# Reading the interface between a helical minibinder and a rhodanese-like domain

The target, a rhodanese-like domain-containing protein from a Pseudobdellovibrionaceae bacterium: MTSDFSLREIGGFQFENLIRNRIPFLLFNLGADTKGLFPSYHQGHLERQTIQGSQDEAVIKIREAAAPAEQAIVLLSQDGRSCELVATQLEEAGYTNVYWVKGGMNSLRQEITGG

The starting design, a 76-residue minibinder: EEEEEEEENLSAEWLRKLKEYLILVIRFLGPVIARYAAKAEEDDEEEEEEEEEEEEFIRIFMRILRQLAYILFLDD

Backbone model:
Amino acid sequence: MTSDFSLREIGGFQFENLIRNRIPFLLFNLGADTKGLFPSYHQGHLERQTIQGSQDEAVIKIREAAAPAEQAIVLLSQDGRSCELVATQLEEAGYTNVYWVKGGMNSLRQEITGG
Amino acid sequence: EEEEEEEENLSAEWLRKLKEYLILVIRFLGPVIARYAAKAEEDDEEEEEEEEEEEEFIRIFMRILRQLAYILFLDD
Repeated sequence: MTSDFSLREIGGFQFENLIRNRIPFLLFNLGADTKGLFPSYHQGHLERQTIQGSQDEAVIKIREAAAPAEQAIVLLSQDGRSCELVATQLEEAGYTNVYWVKGGMNSLRQEITGG
Repeated sequence: EEEEEEEENLSAEWLRKLKEYLILVIRFLGPVIARYAAKAEEDDEEEEEEEEEEEEFIRIFMRILRQLAYILFLDD
């Protein structure tokens, strides 16, 4: 627990298990293509907890969803690059429990589907 | 036996990933447990939809316990 990266970055193993075991969190999707990532049962669960939006819309839409400050929020982009900026914006807005998928959907799809 | 040592190395890496997952689970569930405990204390019985949320929470909690069992008790 000494590295900020290990605390805030979620790998494919962790993300898959979070979805498969229905651990509650709010997913904010920054335009990544999530189709076909999981079988239909788990894919529906993923989609129901996902908010779609752009980088500029994240704070606004998460506030509109009435998420409490301690709500676990996971950021997802196609390549992972913009997530750190959005996480910083969310932390400045008072959200204390923000994470993102390391390498974005590109990495996540490789890890979950085995390429 | 040498084959068991190699399998233990792979299991150790797998357990490390699982430990990181469980840390995330604790951090993700903490706020939910606190919110659920606060709702139970306030006792908002007027809304039947809260009963369905309680059932979903119990299902999630049982899945987490199953995950912990994989870490603590299973060699499989």

The site comprised the target's helical residues L7, F13, Q14, N17, L18 and N21, its strand residues V74 and Y99, and loops including I10, I23 to F25, P68 to A72 and N97. The binder's helix 1 lay across it, with helix 2 alongside. All structures and outcomes here came from computation, and none was measured.

Each round edited the working design, meaning the best so far. Residues belong to the binder unless marked as the target's.

## Around target N21 and I23

Round 1 made R35->K in helix 1 and E56->Y in helix 2, where neither original residue had a steady contact. With these edits, the binder was predicted to bind just as tightly, and they were not kept. Y56 formed a hydrogen bond to the backbone of target R22, with no evident benefit, while K35 stayed free.

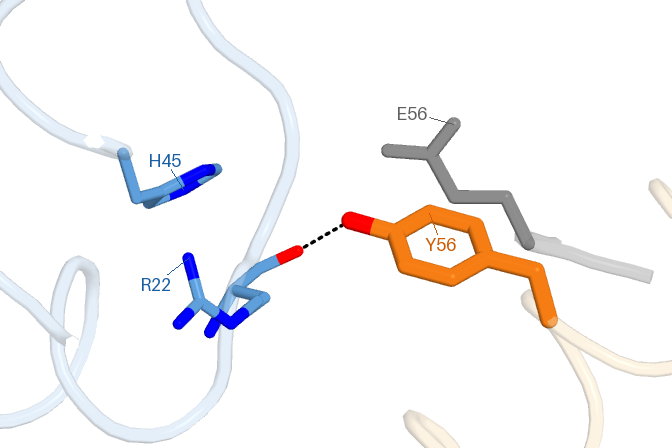
E56->Y near target R22 and H45, with old side chains in gray, new ones in orange and target residues in blue. In every panel, a dashed line is a polar contact in that particular model; the description keeps to bonds found in a majority of the models.

Round 2 made L18->F and V25->W in helix 1. L18 had grazed target F13, and V25 had rested on target I23. Following these edits, modelled binding was weaker, and the variant was dropped. It could not be placed reliably, perhaps because the larger aromatic side chains crowded the helix face.

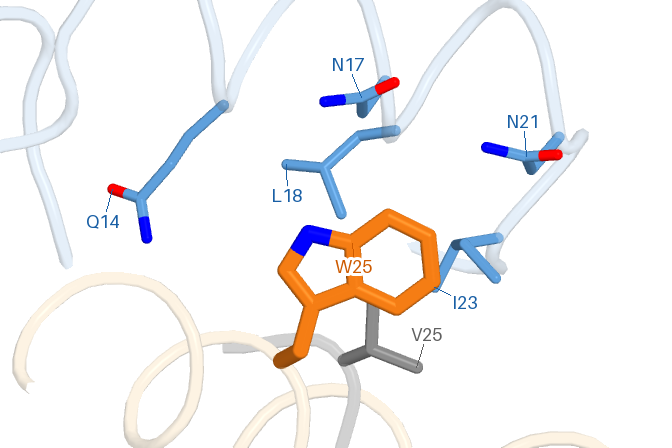
V25->W near target L18, N21 and I23.

Round 3 combined K17->R, Y21->R and I23->V in helix 1. K17 had touched target F13 and made a backbone hydrogen bond to target Q14, while I23 had no steady partner. Y21 had lain against target Q14, N17 and L18, hydrogen-bonding to target N21 and the backbone of target N17. Here predicted binding got worse, and the edits were discarded. No dependable pose emerged. Arginine can donate hydrogen bonds, but may have replaced the tyrosine ring's packing poorly.

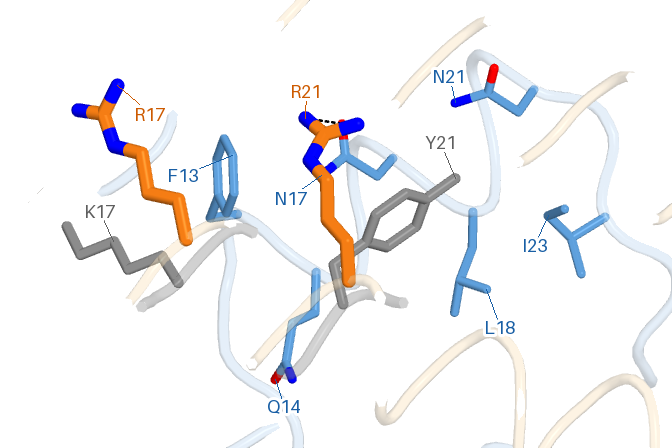
Y21->R and K17->R beside target F13, Q14, N17 and N21.

Round 4 made R63->W and Q67->S in helix 2. R63 had brushed target R20 and N21, and Q67 had hydrogen-bonded to target N21. Introducing these edits left computed binding intact, and the working design stood. Neither new residue held a contact, suggesting that the Q67 bond was dispensable.

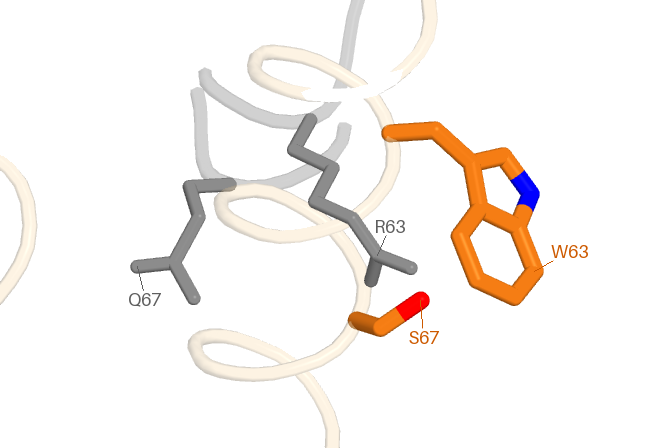
Q67->S and R63->W, with the old binder laid onto the new pose and no target residue close enough to draw.

Round 5 made Y21->E and Q67->E, replacing both hydrogen-bond partners of target N21. The variant's predicted affinity was lower than the working design's, so it was set aside. Its placement was uncertain. Since position 67 had tolerated serine, the missing Y21 ring was the likelier cause, although the added negative charges could have contributed.

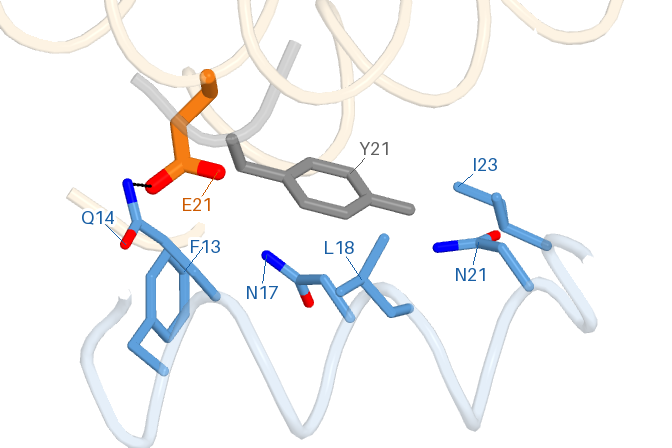
Y21->E facing target Q14, N17, L18 and N21.

Round 6 paired K17->E with Y21->V, altering neighbors that had covered the target helix from F13 to N21. By prediction, this variant probably bound worse, and it was not retained. No binding mode was convincing. Valine has neither tyrosine's reach nor its hydroxyl, which may explain the loss, though the charge reversal at 17 was not tested separately.

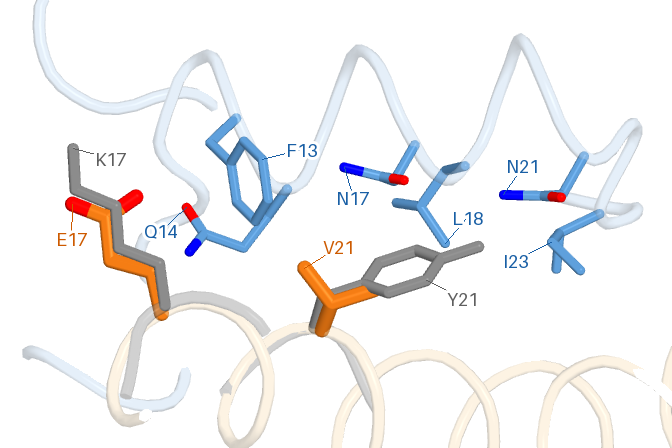
Y21->V and K17->E beside target F13, Q14, N17 and N21.

## The middle of helix 1

Round 7 made L24->F and F28->Y. L24 had touched target I10, Q14 and Y99, while F28 had occupied a hydrophobic pocket formed by target L18, I23, F25, A72, V74 and Y99. With these edits, the binder appeared in the model to bind less tightly, and both were rejected. The pose became unreliable. Extra bulk at 24, or a hydroxyl buried among nonpolar groups at 28, could have been responsible.

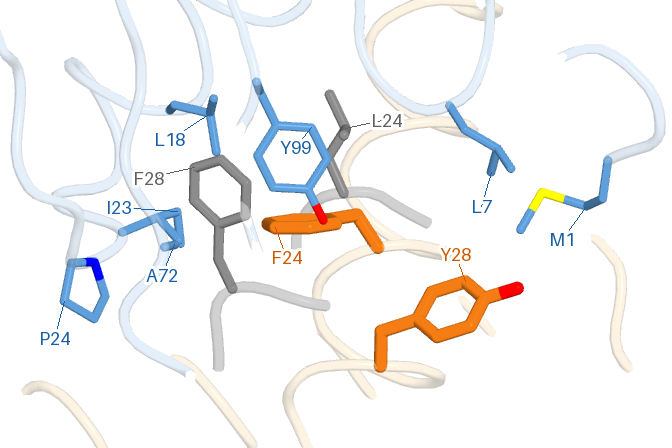
F28->Y and L24->F laid onto the earlier design's pose, near target L7, L18, A72 and Y99.

Round 8 made L24->V, again at the contact with target I10, Q14 and Y99, and P31->K, where proline had met target E70. Following these edits, the binder was expected to bind more weakly, and neither was kept. No clear arrangement was found. The shorter valine may have left a gap, and any attraction between lysine and target E70 evidently did not compensate.

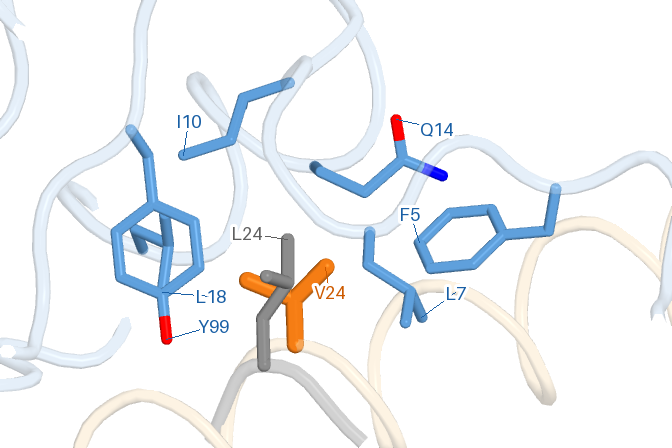
L24->V near target I10, Q14, L18 and Y99.

Round 9 combined E1->S, at the free amino terminus, with F28->M in the hydrophobic pocket. This time predicted binding got better, and the variant became the working design. S1 remained unengaged. M28 packed against target L18, F25, A72 and Y99, no longer reached target I23 or V74, and took over from R27 a backbone hydrogen bond to target N97. V32 replaced P31 against target E70, F57 met target P24, and K17 lost its bond to target Q14. Flexible methionine plausibly let the helix settle more comfortably, although its effect was not isolated.

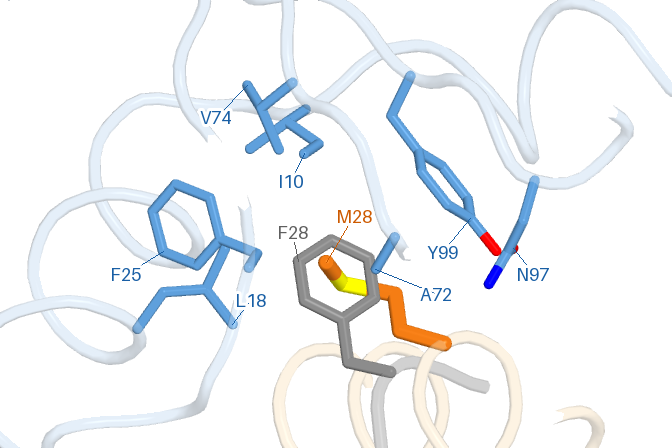
F28->M among target L18, F25, A72, N97 and Y99.

Round 10 made Y21->H, at the contact with the target helix, and L29->D, where leucine had initially covered target I23 and P24. Introducing these edits sharply lowered predicted binding, and they were abandoned. The model offered no trustworthy pose. Histidine is shorter than tyrosine, and aspartate would bring a charge against a nonpolar patch, so both may have hurt.

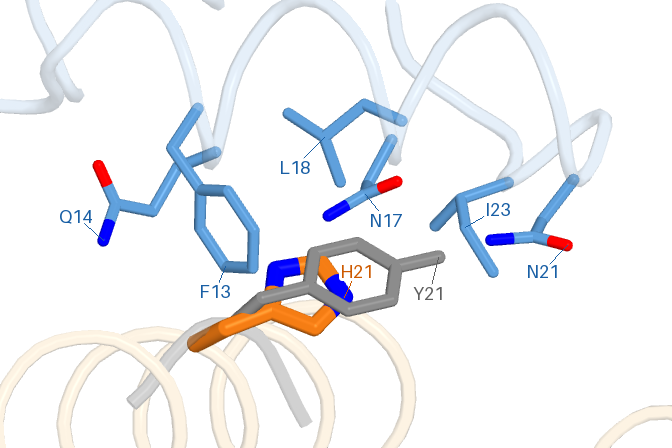
Y21->H near target Q14, N17, L18 and N21.

## The target's E70 and P24 loops

Round 11 made E20->D, V32->Q and Y70->L. E20 had made a backbone hydrogen bond to target Q14, V32 had touched target E70, and Y70 in helix 2 had no steady contact. The variant's modelled affinity was higher, and all three edits were carried forward. D20 and Q32 only skimmed their predecessors' partners, L70 stayed free, and P31 regained target E70. These contacts did not explain the gain.

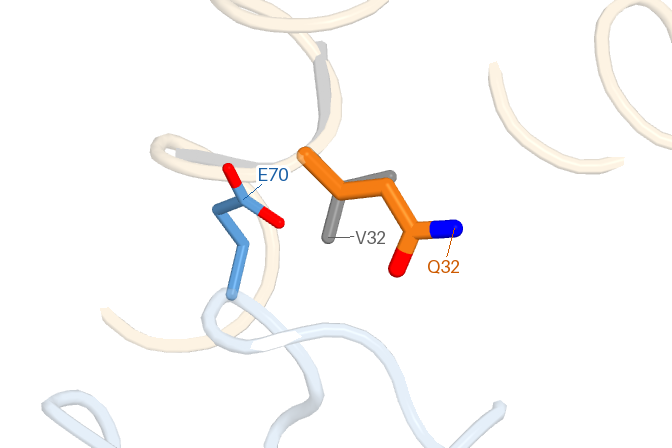
V32->Q beside target E70.

Round 12 made E8->R, R35->I and F57->A. E8 in helix 1 had no partner, R35 by now packed against target E70 and formed a salt bridge with it, and F57 in helix 2 rested on target P24. This variant probably bound worse, by prediction, and was dropped. I35 still touched target E70 but could not pair with its charge, a plausible reason for the loss. R8 and A57 had no steady contacts, I60, R63 and I64 lost theirs, and R27 came close to the like-charged target R8.

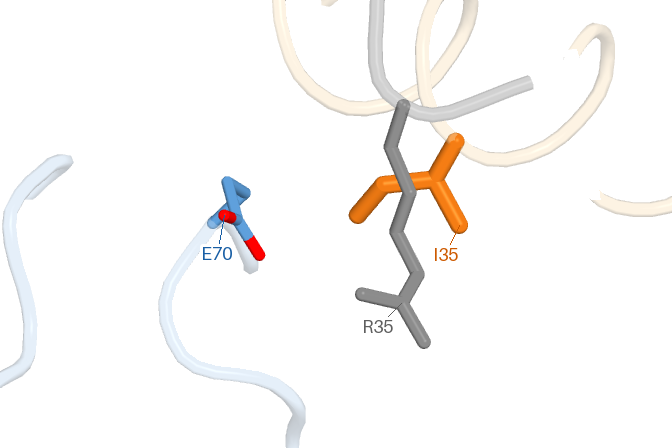
R35->I beside target E70.

Round 13 repeated E8->R, away from the interface, with I64->A, where helix 2 had touched target I23. With these edits, the binder was predicted to bind more tightly, and both were adopted. Neither new residue engaged the target. L24 reached target L18 and Q32 reached target Q71, while L29 left target I23 and R63 lost a bond to the backbone of target N21. A smaller residue at 64 may have let helix 1 settle differently. The result also argued against R8 alone causing the previous loss.

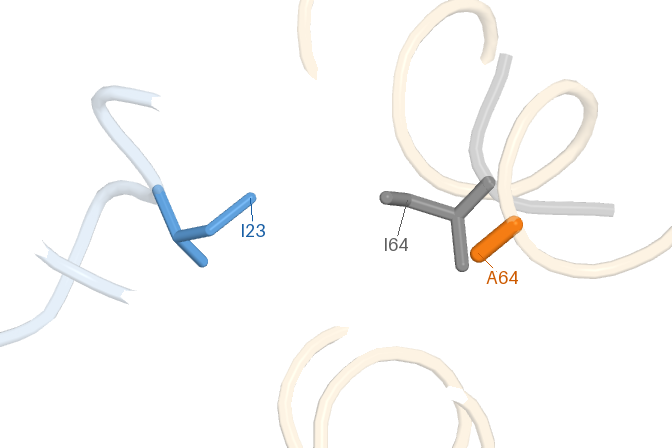
I64->A near target I23.

Round 14 made L18->T, at the light contact with target F13, and E46->I, in a loop with no target partner. Following these edits, computed binding was stronger, and the variant became the working design. T18 still only brushed target F13 and I46 stayed free, so the contacts offered no explanation.

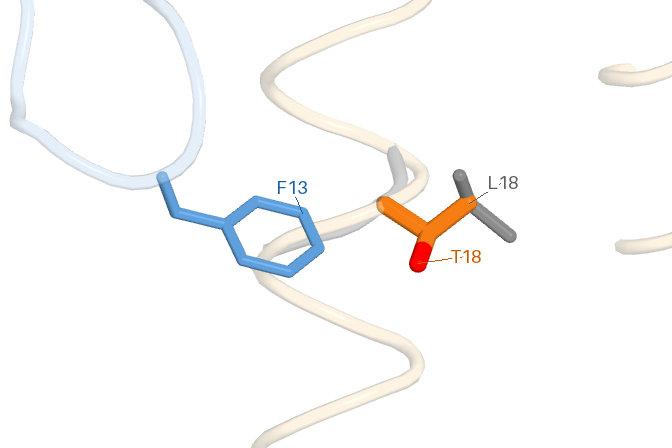
L18->T near target F13.

Round 15 made R35->K and F57->A. R35 had packed against target P68 and E70, pairing with the latter's charge, and F57 had covered target P24. Predicted binding stayed where it was, as did the working design. K35 kept the salt bridge but lost target P68. A57 left target P24, while L29 moved onto target I23 and P24, and Q32 lost its hold on the target's E70 loop. Set beside round 12, this suggested that the charge at 35 mattered more than the ring at 57.

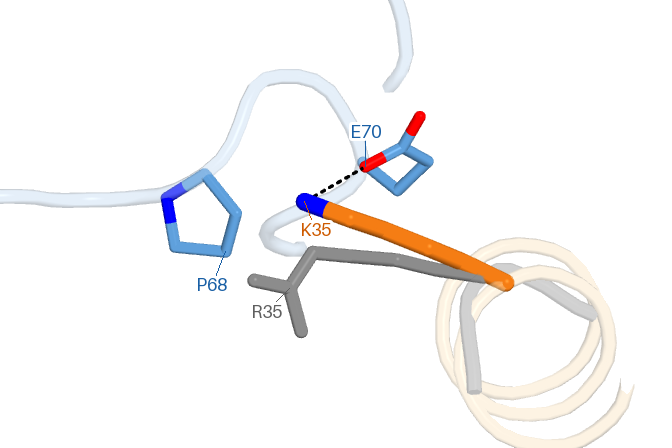
R35->K near target P68 and E70.

Round 16 made P31->F, Q32->D and F57->Y. P31 had touched target E70, and F57 target P24. Q32 had packed against target E70 and Q71 and hydrogen-bonded to the backbone of target A72. Introducing these edits lowered predicted binding, and none was kept. F31 touched target E70 and N97, and Y57 stayed on target P24, but D32 scarcely reached the loop. Aspartate is shorter, lacks glutamine's hydrogen-bond donor and may have been repelled by target E70, making it the leading suspect.

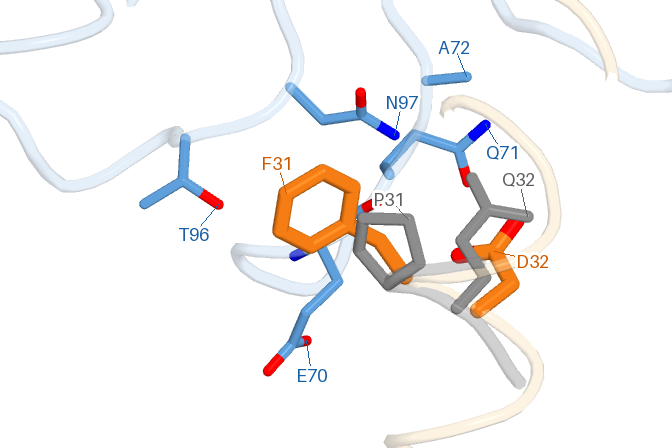
Q32->D and P31->F near target E70, Q71, A72 and N97.

## Helix 2 and the pocket at target Y99

Round 17 made E52->A, L72->E and D75->L in helix 2, all at positions without steady target contacts. The variant's computed affinity was higher, and the edits were carried forward. The new residues made no steady contacts either. An effect on the binder's own helix was possible, but the interface gave no reason.

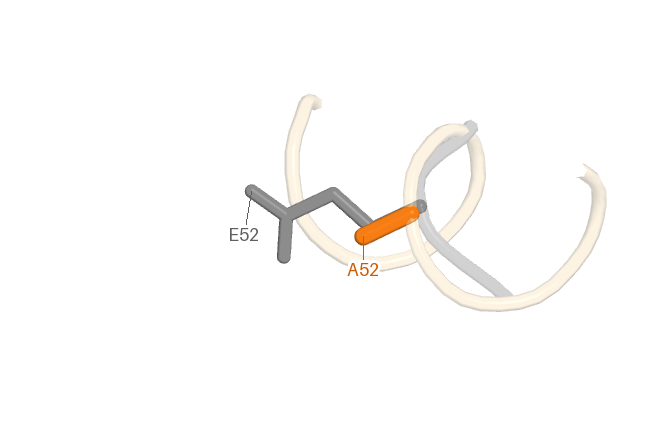
E52->A, with no target residue close enough to draw.

Round 18 made L24->I, M28->I and R35->K. L24 had touched target I10, Q14, L18 and Y99. M28 had filled the neighboring pocket, and R35 had met target P68 and E70. In the prediction this variant probably bound worse, and it was discarded. I24 lost target Y99, I28 lost target F25, K35 touched target E70 without a salt bridge, and Q32 lost target Q71 and A72. Since lysine had been tolerated before, the isoleucines, which branch close to the backbone, may have fitted poorly.

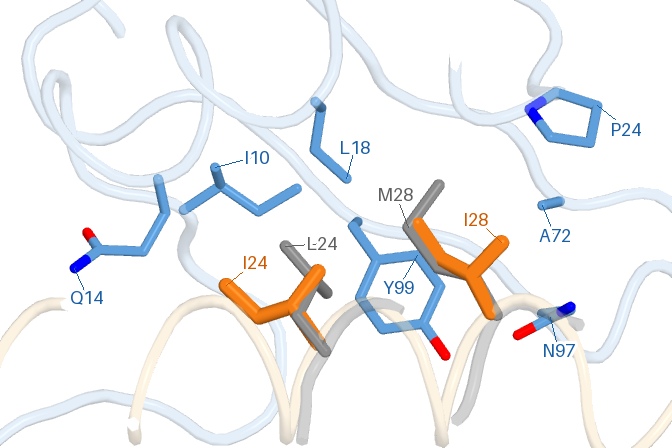
M28->I and L24->I near target I10, L18, A72 and Y99.

## What the target wants

The best design came from round 17. It had a confidently modelled interface and was predicted to bind far better than the start.

Its sequence: SEEEEEERNLSAEWLRKTKDYLILVIRMLGPQIARYAAKAEEDDEIEEEEEAEEEEFIRIFMRALRQLALIEFLLD

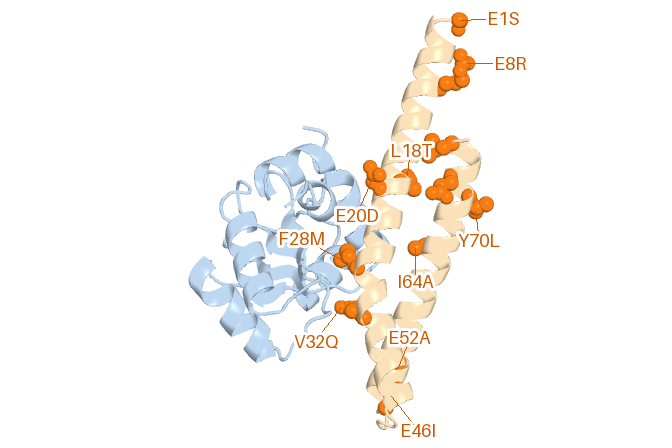
The final complex, with the target in pale blue, the binder in pale orange and side chains that differ from the start as orange spheres.

The predictions favored an interface carried by one face of helix 1, with the caution that edits were always tested in groups. Position 21 suited tyrosine, whose ring packed on the target helix and whose hydroxyl could bond to target N21. Leucine at 24 and flexible, nonpolar methionine at 28 covered the hydrophobic surface around target L18 and Y99. At the target's E70 loop, the models favored neutral, polar glutamine at 32 and a positive charge at 35. W14 and K17 on target F13, and V25 on target I23, extended the interface, while helix 2 tolerated the loss of individual contacts.

The predictions disfavored variants that replaced Y21, put tryptophan at 25, or placed phenylalanine, valine or isoleucine at 24 or tyrosine or isoleucine at 28. They also weighed against aspartate at 29 or 32 and against removing the positive charge opposite target E70.